# A nanobody against a DUF4351 domain-containing protein

The nanobody in this study covers a mostly helical surface of a DUF4351 domain-containing protein from Thermosynechococcus, where hydrophobic side chains lie among charged and polar ones. None of these designs has been made or assayed, so every structure and effect on binding is a prediction.

Target sequence: AREEGLQQGLQQGLQQGLQQGLQQGLQEGEVLVVLRLLRRRFGSVPRELEECIRHLSPNQIEALAEALLDFTDLEEVFAWLNRSA

Starting nanobody: EVQLVESGGGLVQPGGSLRLSCAASGFTSRYYIMAWFRQAPGKEREGVSGIVLRDGSTYYADSVKGRFTISSDNAKNTVYLQMNSLRPEDTAVYYCARRIYIKDIGLDPSLFSYWGKGTLVTVSS

Co-folded model of the target and the binder:
């Protein structure tokens, strides 16, 4: 009973850790794609803007990915972040 | 490359005045906050004043309110700190720093991405 409870707790902890890691990896991948698209359209992306984008929620990252299709310059990214935050 | 270069530090008597300048080069945007920090020997770096480039909003630590004034000259990409009625406790290395403005107007040093090398201000008789 004690050994079974320990094994179950370890298995649950491992499963939760793997699920968190996968979710974080998917979000990091979305950030990398958005940053690549911004660099492709506008050249370099300032370090401060990159850091801000990296900390957006999954919903915000996805919304930015769609909105950037309509942007004509990098200042619109700053403006978007101010409206959406 | 973004560079922030401070100038204007020096030795001044208590009650005196100094004007610090921070010249910025490289990429800029109206969506930045420029700020002055200071660090005295043996103490943590603390926020002194900040300015939001977009609308000119300013912020001051309680210890400097009424004595220090921050301003910007956007045409020169330069920010100034006018320091009046200086006291010995104002002695410190003063740093210019820059962060992005996204509705959060904190002067926590960890929020600032670029830093100048600092300029020494000594207030002593």
């Amino acid at each position: 009973a004690r050994e079974e409870g320990l094994q179950q707790g370890l298995q649950q902890g491992l499963q939760q850790g793997l699920q968190q890691g996968l979710q974080q990896g998917l979000q990091e991948g979305e950030v990398l794609v958005v940053l690549r698209l911004l660099r492709r359209r506008f050249g370099s992306v300032p370090r401060e803007l990159e850091e801000c984008i990296r900390h957006l929620s999954p919903n915000q990252i996805e919304a930015l990915a769609e909105a950037l299709l309509d942007f004509t310059d990098l200042e619109e990214v700053f403006a978007w972040l101010n409206r959406s935050a | 490359e973004v560079q922030l270069v401070e100038s204007g530090g020096g030795l001044v008597q208590p009650g005196g005045s100094l004007r610090l300048s921070c010249a910025a080069s490289g990429f800029t945007s109206r969506y930045y906050i420029m700020a002055w920090f200071r660090q005295a020997p043996g103490k943590e770096r603390e926020g002194v004043s900040g300015i939001v480039l977009r609308d000119g909003s300013t912020y001051y630590a309680d210890s400097v309110k009424g004595r220090f004034t921050i301003s910007s000259d956007n045409a020169k990409n330069t920010v100034y700190l006018q320091m009046n009625s200086l006291r010995p406790e104002d002695t410190a290395v003063y740093y210019c720093a820059r962060r992005i403005y996204i509705k959060d107007i904190g002067l926590d040093p960890s929020l600032f991405s670029y830093w100048g090398k600092g300029t020494l201000v000594t207030v002593s008789s």

Numbering runs sequentially along each chain, without antibody-specific conventions. At the outset, the binder's CDR1 loop lies over the target's Phe78, while CDR3 reaches from Glu48 to Asn82. Each round makes replacements in the working design, the best one so far, and is judged against it.

## Tyrosine 32 to lysine

In CDR1, the binder's Tyr32 hydrogen-bonds to the target's Glu48 and rests against both Glu48 and Phe78. What happens when it becomes lysine?

Computed binding goes down, and the replacement is dropped. No reliable pose emerges. Lysine could pair with glutamate, but its flexible chain probably substitutes poorly for a ring beside Phe78.

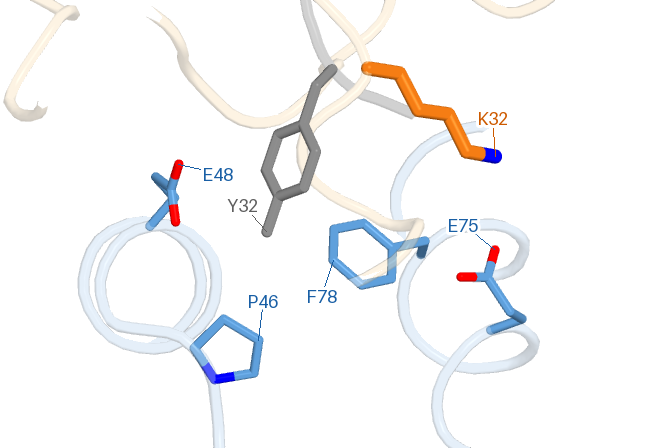
Tyrosine 32 to lysine, overlaid on the earlier pose near Glu48 and Phe78, with the old side chain gray, the new one orange and target residues blue. In every panel, a dashed line is a polar contact in that particular model; the discussion ignores those that don't recur across predictions.

## Tyrosine 31 to arginine and isoleucine 100 to arginine

Tyr31 in CDR1 touches the target's Phe78, Ala79 and Asn82, and Ile100 in CDR3 touches Glu48, Leu49 and Phe78. How does arginine fare at both sites?

The pair is predicted to impair binding and is set aside. The complex cannot be modelled with confidence. Charge may be unwelcome against these partly hydrophobic patches, though either replacement could be responsible.

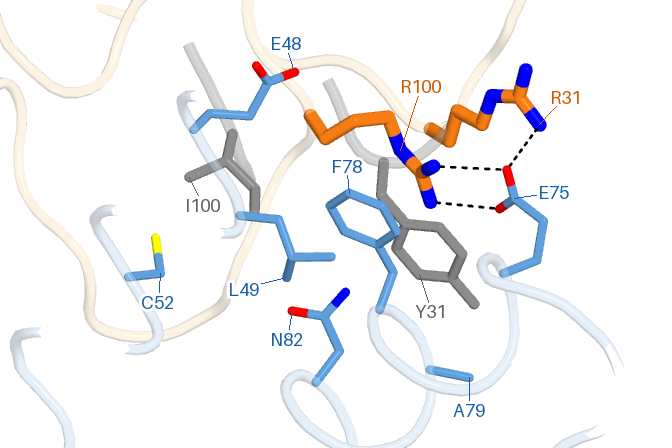
Arginine at binder positions 31 and 100, with the target's Glu48, Leu49, Phe78 and Asn82.

## Phenylalanine 27 to tyrosine and tyrosine 101 to serine

Phe27 in CDR1 lies against the target's Pro46, Leu74 and Phe78, while Tyr101 in CDR3 makes a backbone hydrogen bond to Asn82. What follows from adding a hydroxyl to one and shrinking the other?

This combination is predicted to improve binding and becomes the working design. Tyr27 keeps the ring's contacts and adds a hydrogen bond to the target's Glu75. Ser101 only grazes Asn82, which the binder's Ile102 now touches. The added bond is a plausible explanation, but neither replacement is tried alone.

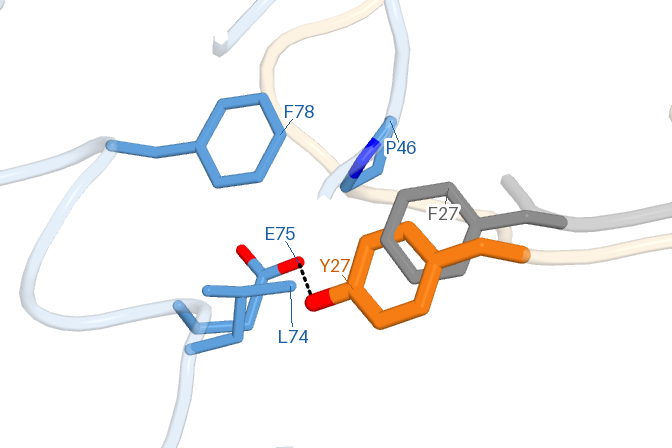
Phenylalanine 27 to tyrosine, beside the target's Pro46, Leu74, Glu75 and Phe78.

## Arginine 30 to histidine

Arg30 in CDR1 makes only marginal contact with the target's Glu75. Does a histidine here make a difference?

The replacement is predicted to be damaging, so Arg30 stays. His30 is equally peripheral. Elsewhere, Ser101 gains a backbone hydrogen bond to the target's Asn82, and Ile102 loses touch with that residue. These shifts offer no clear explanation, although arginine's charge may favor the acidic neighborhood.

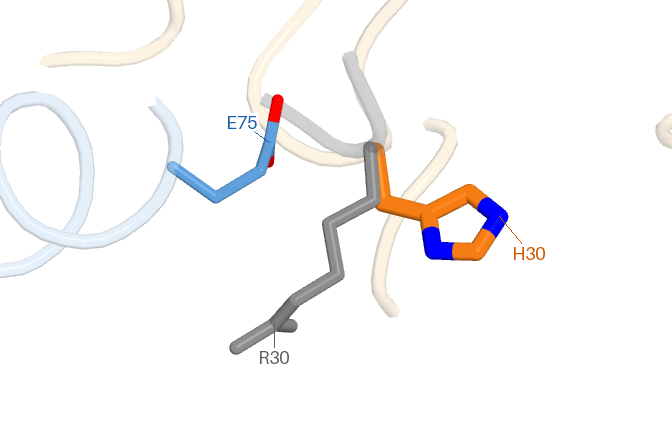
Arginine 30 to histidine, near the target's Glu75.

## Tyrosine 32 to histidine and isoleucine 102 to leucine

In the working design, Tyr32 rests on the target's Glu48 and Phe78 without its earlier hydrogen bond, and Ile102 in CDR3 meets Leu81 and Asn82. What do a smaller ring and a differently branched chain do?

Computed binding goes up, and both are carried forward. His32 hydrogen-bonds to Glu48 while still touching it and Phe78. Leu102 nestles against Cys52, Leu81 and Ala85, a largely nonpolar group that should suit it. Ser101 also gains a hydrogen bond to Asn82, while Tyr27 leaves Pro46. Either replacement, or both, may account for the gain.

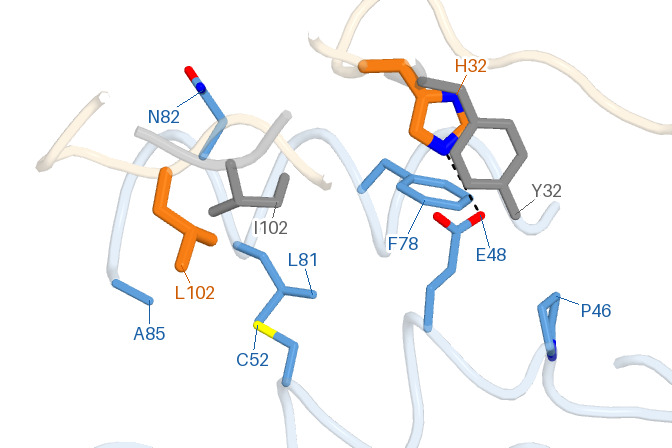
Tyrosine 32 to histidine and isoleucine 102 to leucine, with the target's Glu48, Cys52, Phe78, Leu81 and Ala85.

## Tyrosine 114 to arginine

Tyr114 in CDR3 leans on the target's Arg47 and Glu48. How does a positive charge fare here?

Arginine is predicted to be advantageous and joins the working design. It keeps contact with Glu48 and forms a salt bridge to Glu51, which probably drives the improvement. Ile100 also reaches the target's Cys52, while Tyr31 and His32 lose packing against Glu75 and Glu48, respectively.

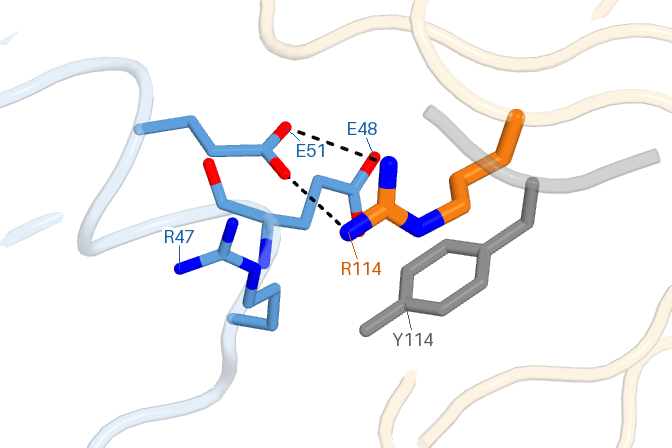
Tyrosine 114 to arginine, beside the target's Arg47, Glu48 and Glu51.

## Serine 101 to tyrosine and serine 113 to threonine

Within CDR3, Ser101 hydrogen-bonds to the target's Asn82, and Ser113 just brushes Glu48 and Glu51. What if both grow larger?

Computed binding goes down sharply, and both serines remain. Tyr101 bonds to Asn82 through its backbone, and Thr113 remains marginal. The result fits the earlier gain when serine arrived at 101, but both rounds involve a second replacement, and the contacts hardly explain so large a drop.

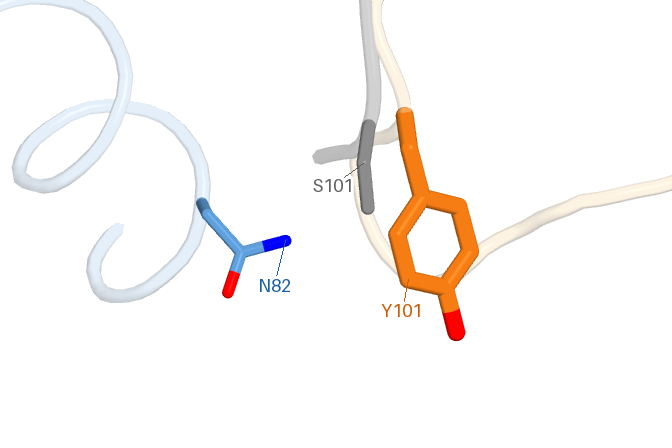
Serine 101 to tyrosine, next to the target's Asn82.

## Isoleucine 100 to leucine

The binder's Ile100 now fits against the target's Glu48, Leu49, Cys52 and Phe78. How does its isomer leucine compare?

Leucine is predicted to impair binding severely and is not kept. It retains Cys52 and Phe78 but loses Glu48 and Leu49. Isoleucine's branch close to the backbone seems to fill this site in a way that hydrophobicity alone cannot match.

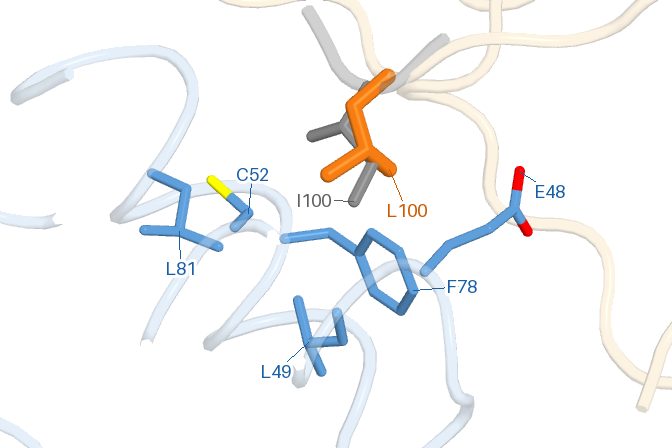
Isoleucine 100 to leucine, among the target's Glu48, Leu49, Cys52 and Phe78.

## Serine 29 to arginine

Ser29 in CDR1 hydrogen-bonds to the target's Glu75 and touches Phe78. What does arginine do beside this glutamate?

It is predicted to be highly damaging, and serine stays. The variant has no dependable pose. Despite the complementary charge, there may be too little room for a long side chain.

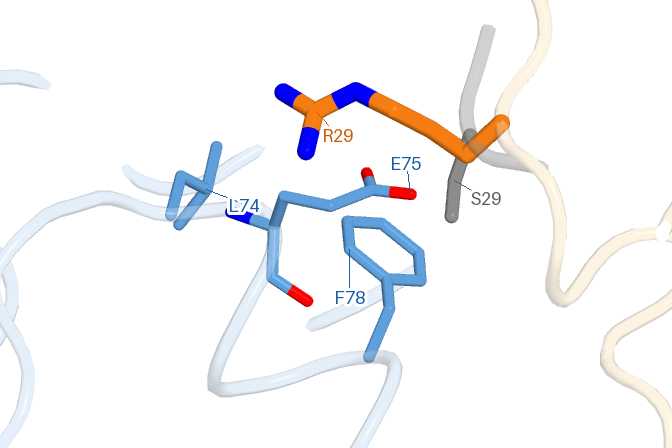
Serine 29 to arginine, overlaid on the earlier pose near the target's Glu75 and Phe78.

## Serine 29 to tyrosine

Tyrosine shares the hydroxyl of the binder's Ser29 and adds a ring. How does it fare against the same Glu75 and Phe78?

Computed binding goes down steeply, so this replacement is discarded. The pose is again uncertain. Together with arginine, this suggests that the position needs a small residue.

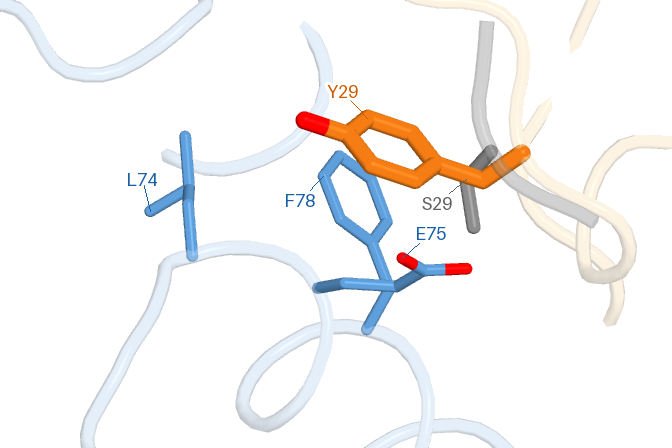
Serine 29 to tyrosine, with the target's Leu74, Glu75 and Phe78.

## Isoleucine 100 to histidine

Histidine would put a polar ring where the binder's Ile100 meets Glu48, Leu49, Cys52 and Phe78. What is the effect?

The replacement is predicted to impair binding greatly, and Ile100 is retained. No trustworthy pose is found. A flat, polar ring probably matches neither the shape nor the mostly nonpolar character of the site.

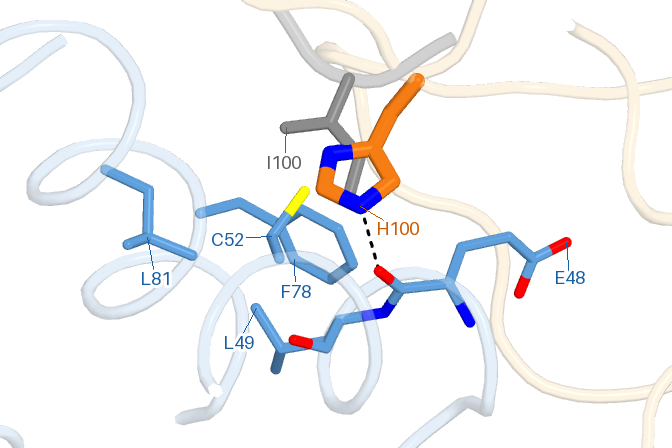
Isoleucine 100 to histidine, near the target's Glu48, Leu49, Cys52 and Phe78.

## Arginine 99 to tyrosine

Arg99 in CDR3 scarcely touches the target's Glu48. What happens with tyrosine in its place?

Computed binding goes down by a wide margin, and arginine stays. The binder's placement becomes uncertain, which so faint a contact does not explain. Arg99 may support the loop's shape or supply useful charge.

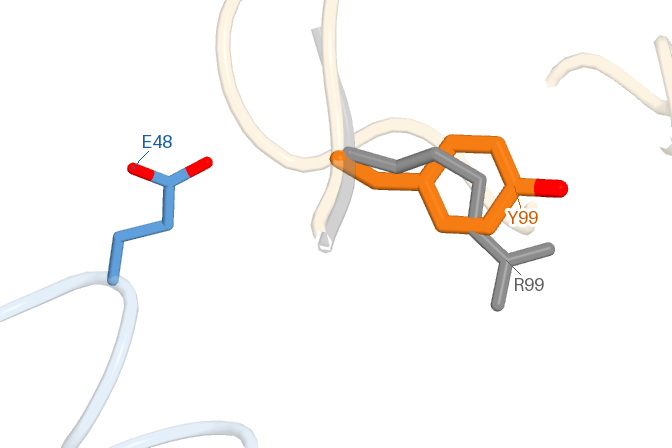
Arginine 99 to tyrosine, overlaid on the earlier pose near the target's Glu48.

## Histidine 32 to phenylalanine and isoleucine 100 to methionine

The binder's His32 hydrogen-bonds to Glu48 and touches Phe78, while Ile100 contacts both, along with Leu49 and Cys52. How do phenylalanine and methionine perform together?

They are predicted to be very damaging, and neither is adopted. Phe32 rests on Glu48 and Phe78 but cannot form the hydrogen bond, and Met100 trades Glu48 for Leu81. Other contacts rearrange: Arg114 gains a salt bridge to Glu48, while Arg30 loses a backbone bond to Glu75. Losing the polar ring or the branched chain could each be costly.

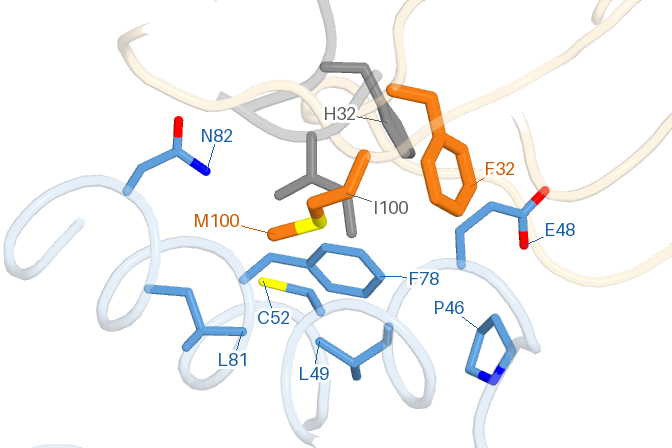
Histidine 32 to phenylalanine and isoleucine 100 to methionine, with the target's Glu48, Leu49, Cys52, Phe78 and Leu81.

## Tyrosine 27 to arginine and tyrosine 31 to arginine

The binder's Tyr27 bonds to Glu75 and touches Phe78, and Tyr31 covers Phe78, Ala79 and Asn82. What follows when both become arginine?

Computed binding goes down heavily, and the tyrosines are kept. No convincing pose results. Removing aromatic cover from Phe78 is a likely cause, though the share of each replacement is unknown.

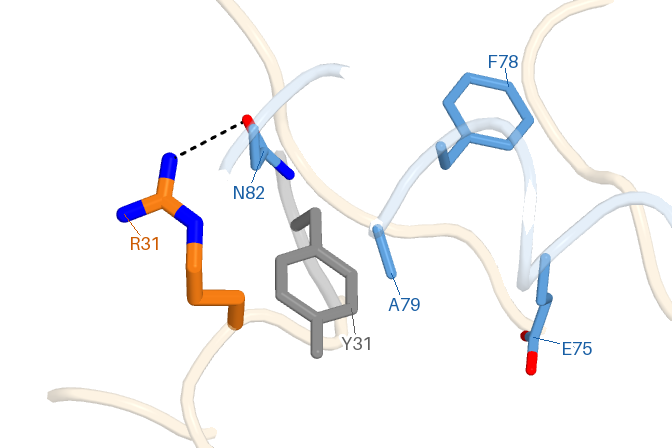
Tyrosine 31 to arginine, beside the target's Glu75, Phe78, Ala79 and Asn82.

## Arginine 99 to leucine

The binder's Arg99 still only skims Glu48. How does nonpolar leucine do there?

It is predicted to impair binding strongly and is rejected. As with tyrosine, the pose is unreliable, again suggesting a role for arginine beyond direct contact.

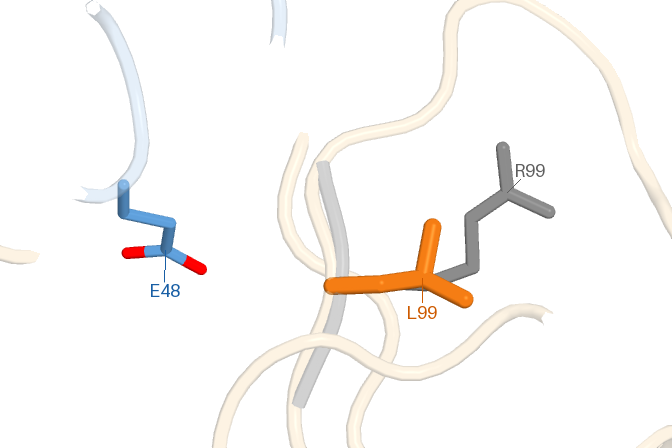
Arginine 99 to leucine, overlaid on the earlier pose near the target's Glu48.

## Tyrosine 31 to proline and arginine 54 to leucine

The binder's Tyr31 lies on Phe78, Ala79 and Asn82, and Arg54 in CDR2 makes slight contact with Asn82. What do proline and leucine bring?

The pair is predicted to be severely damaging, leaving the working design unchanged. The complex has no well-defined pose. Proline removes the aromatic surface and may distort CDR1, but an effect from Leu54 cannot be excluded.

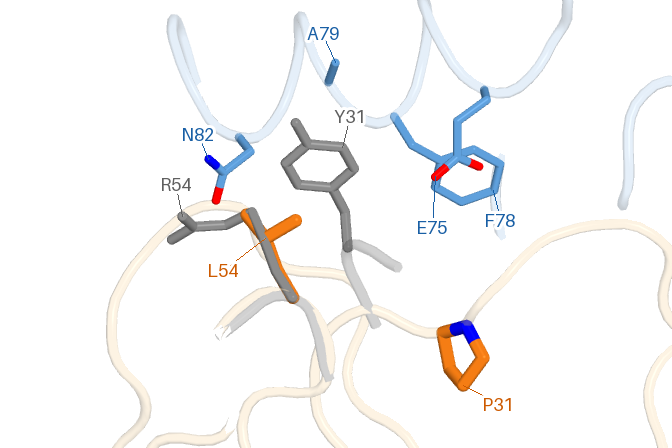
Tyrosine 31 to proline and arginine 54 to leucine, overlaid on the earlier pose near the target's Phe78, Ala79 and Asn82.

## The resulting design

The best design overall carries Tyr27, His32, Ser101, Leu102 and Arg114. It is predicted to bind far better than the starting nanobody, with moderate confidence in the modelled interface.

Final sequence: EVQLVESGGGLVQPGGSLRLSCAASGYTSRYHIMAWFRQAPGKEREGVSGIVLRDGSTYYADSVKGRFTISSDNAKNTVYLQMNSLRPEDTAVYYCARRISLKDIGLDPSLFSRWGKGTLVTVSS

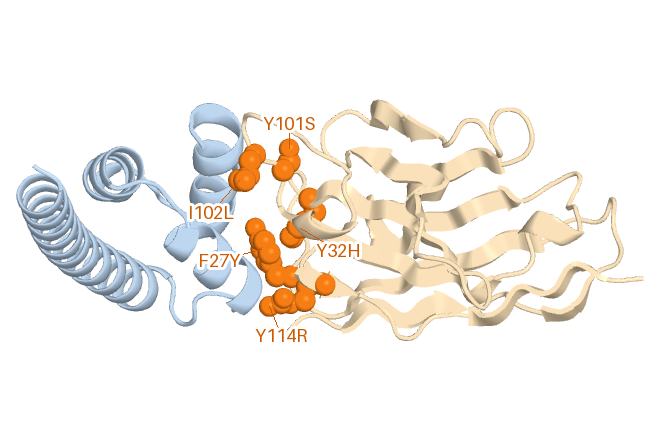
The final complex, with the target pale blue, the binder pale orange and side chains that differ from the start as orange spheres.

## What this target wants from a binder

The predictions favor rings at binder positions 27, 31 and 32 around the target's Phe78, with hydrogen bonds from Tyr27 to Glu75 and from His32 to Glu48. The evidence for these choices comes mostly from paired replacements. Position 29 appears to need a small side chain, such as the serine that bonds to Glu75.

In CDR3, the predictions favor isoleucine specifically at 100, against Leu49, Cys52 and Phe78. More tentatively, they favor serine at 101 beside Asn82 and leucine at 102 against Cys52, Leu81 and Ala85. Positive charge suits position 114, which pairs with Glu51, while the unaltered Arg98 pairs with Glu48.

The predictions argue against bulk at 29, reshaping the side chain at 100, and exchanging the CDR1 rings for long, charged chains. They also favor leaving Arg30 and Arg99 in place, however little their side chains touch the target.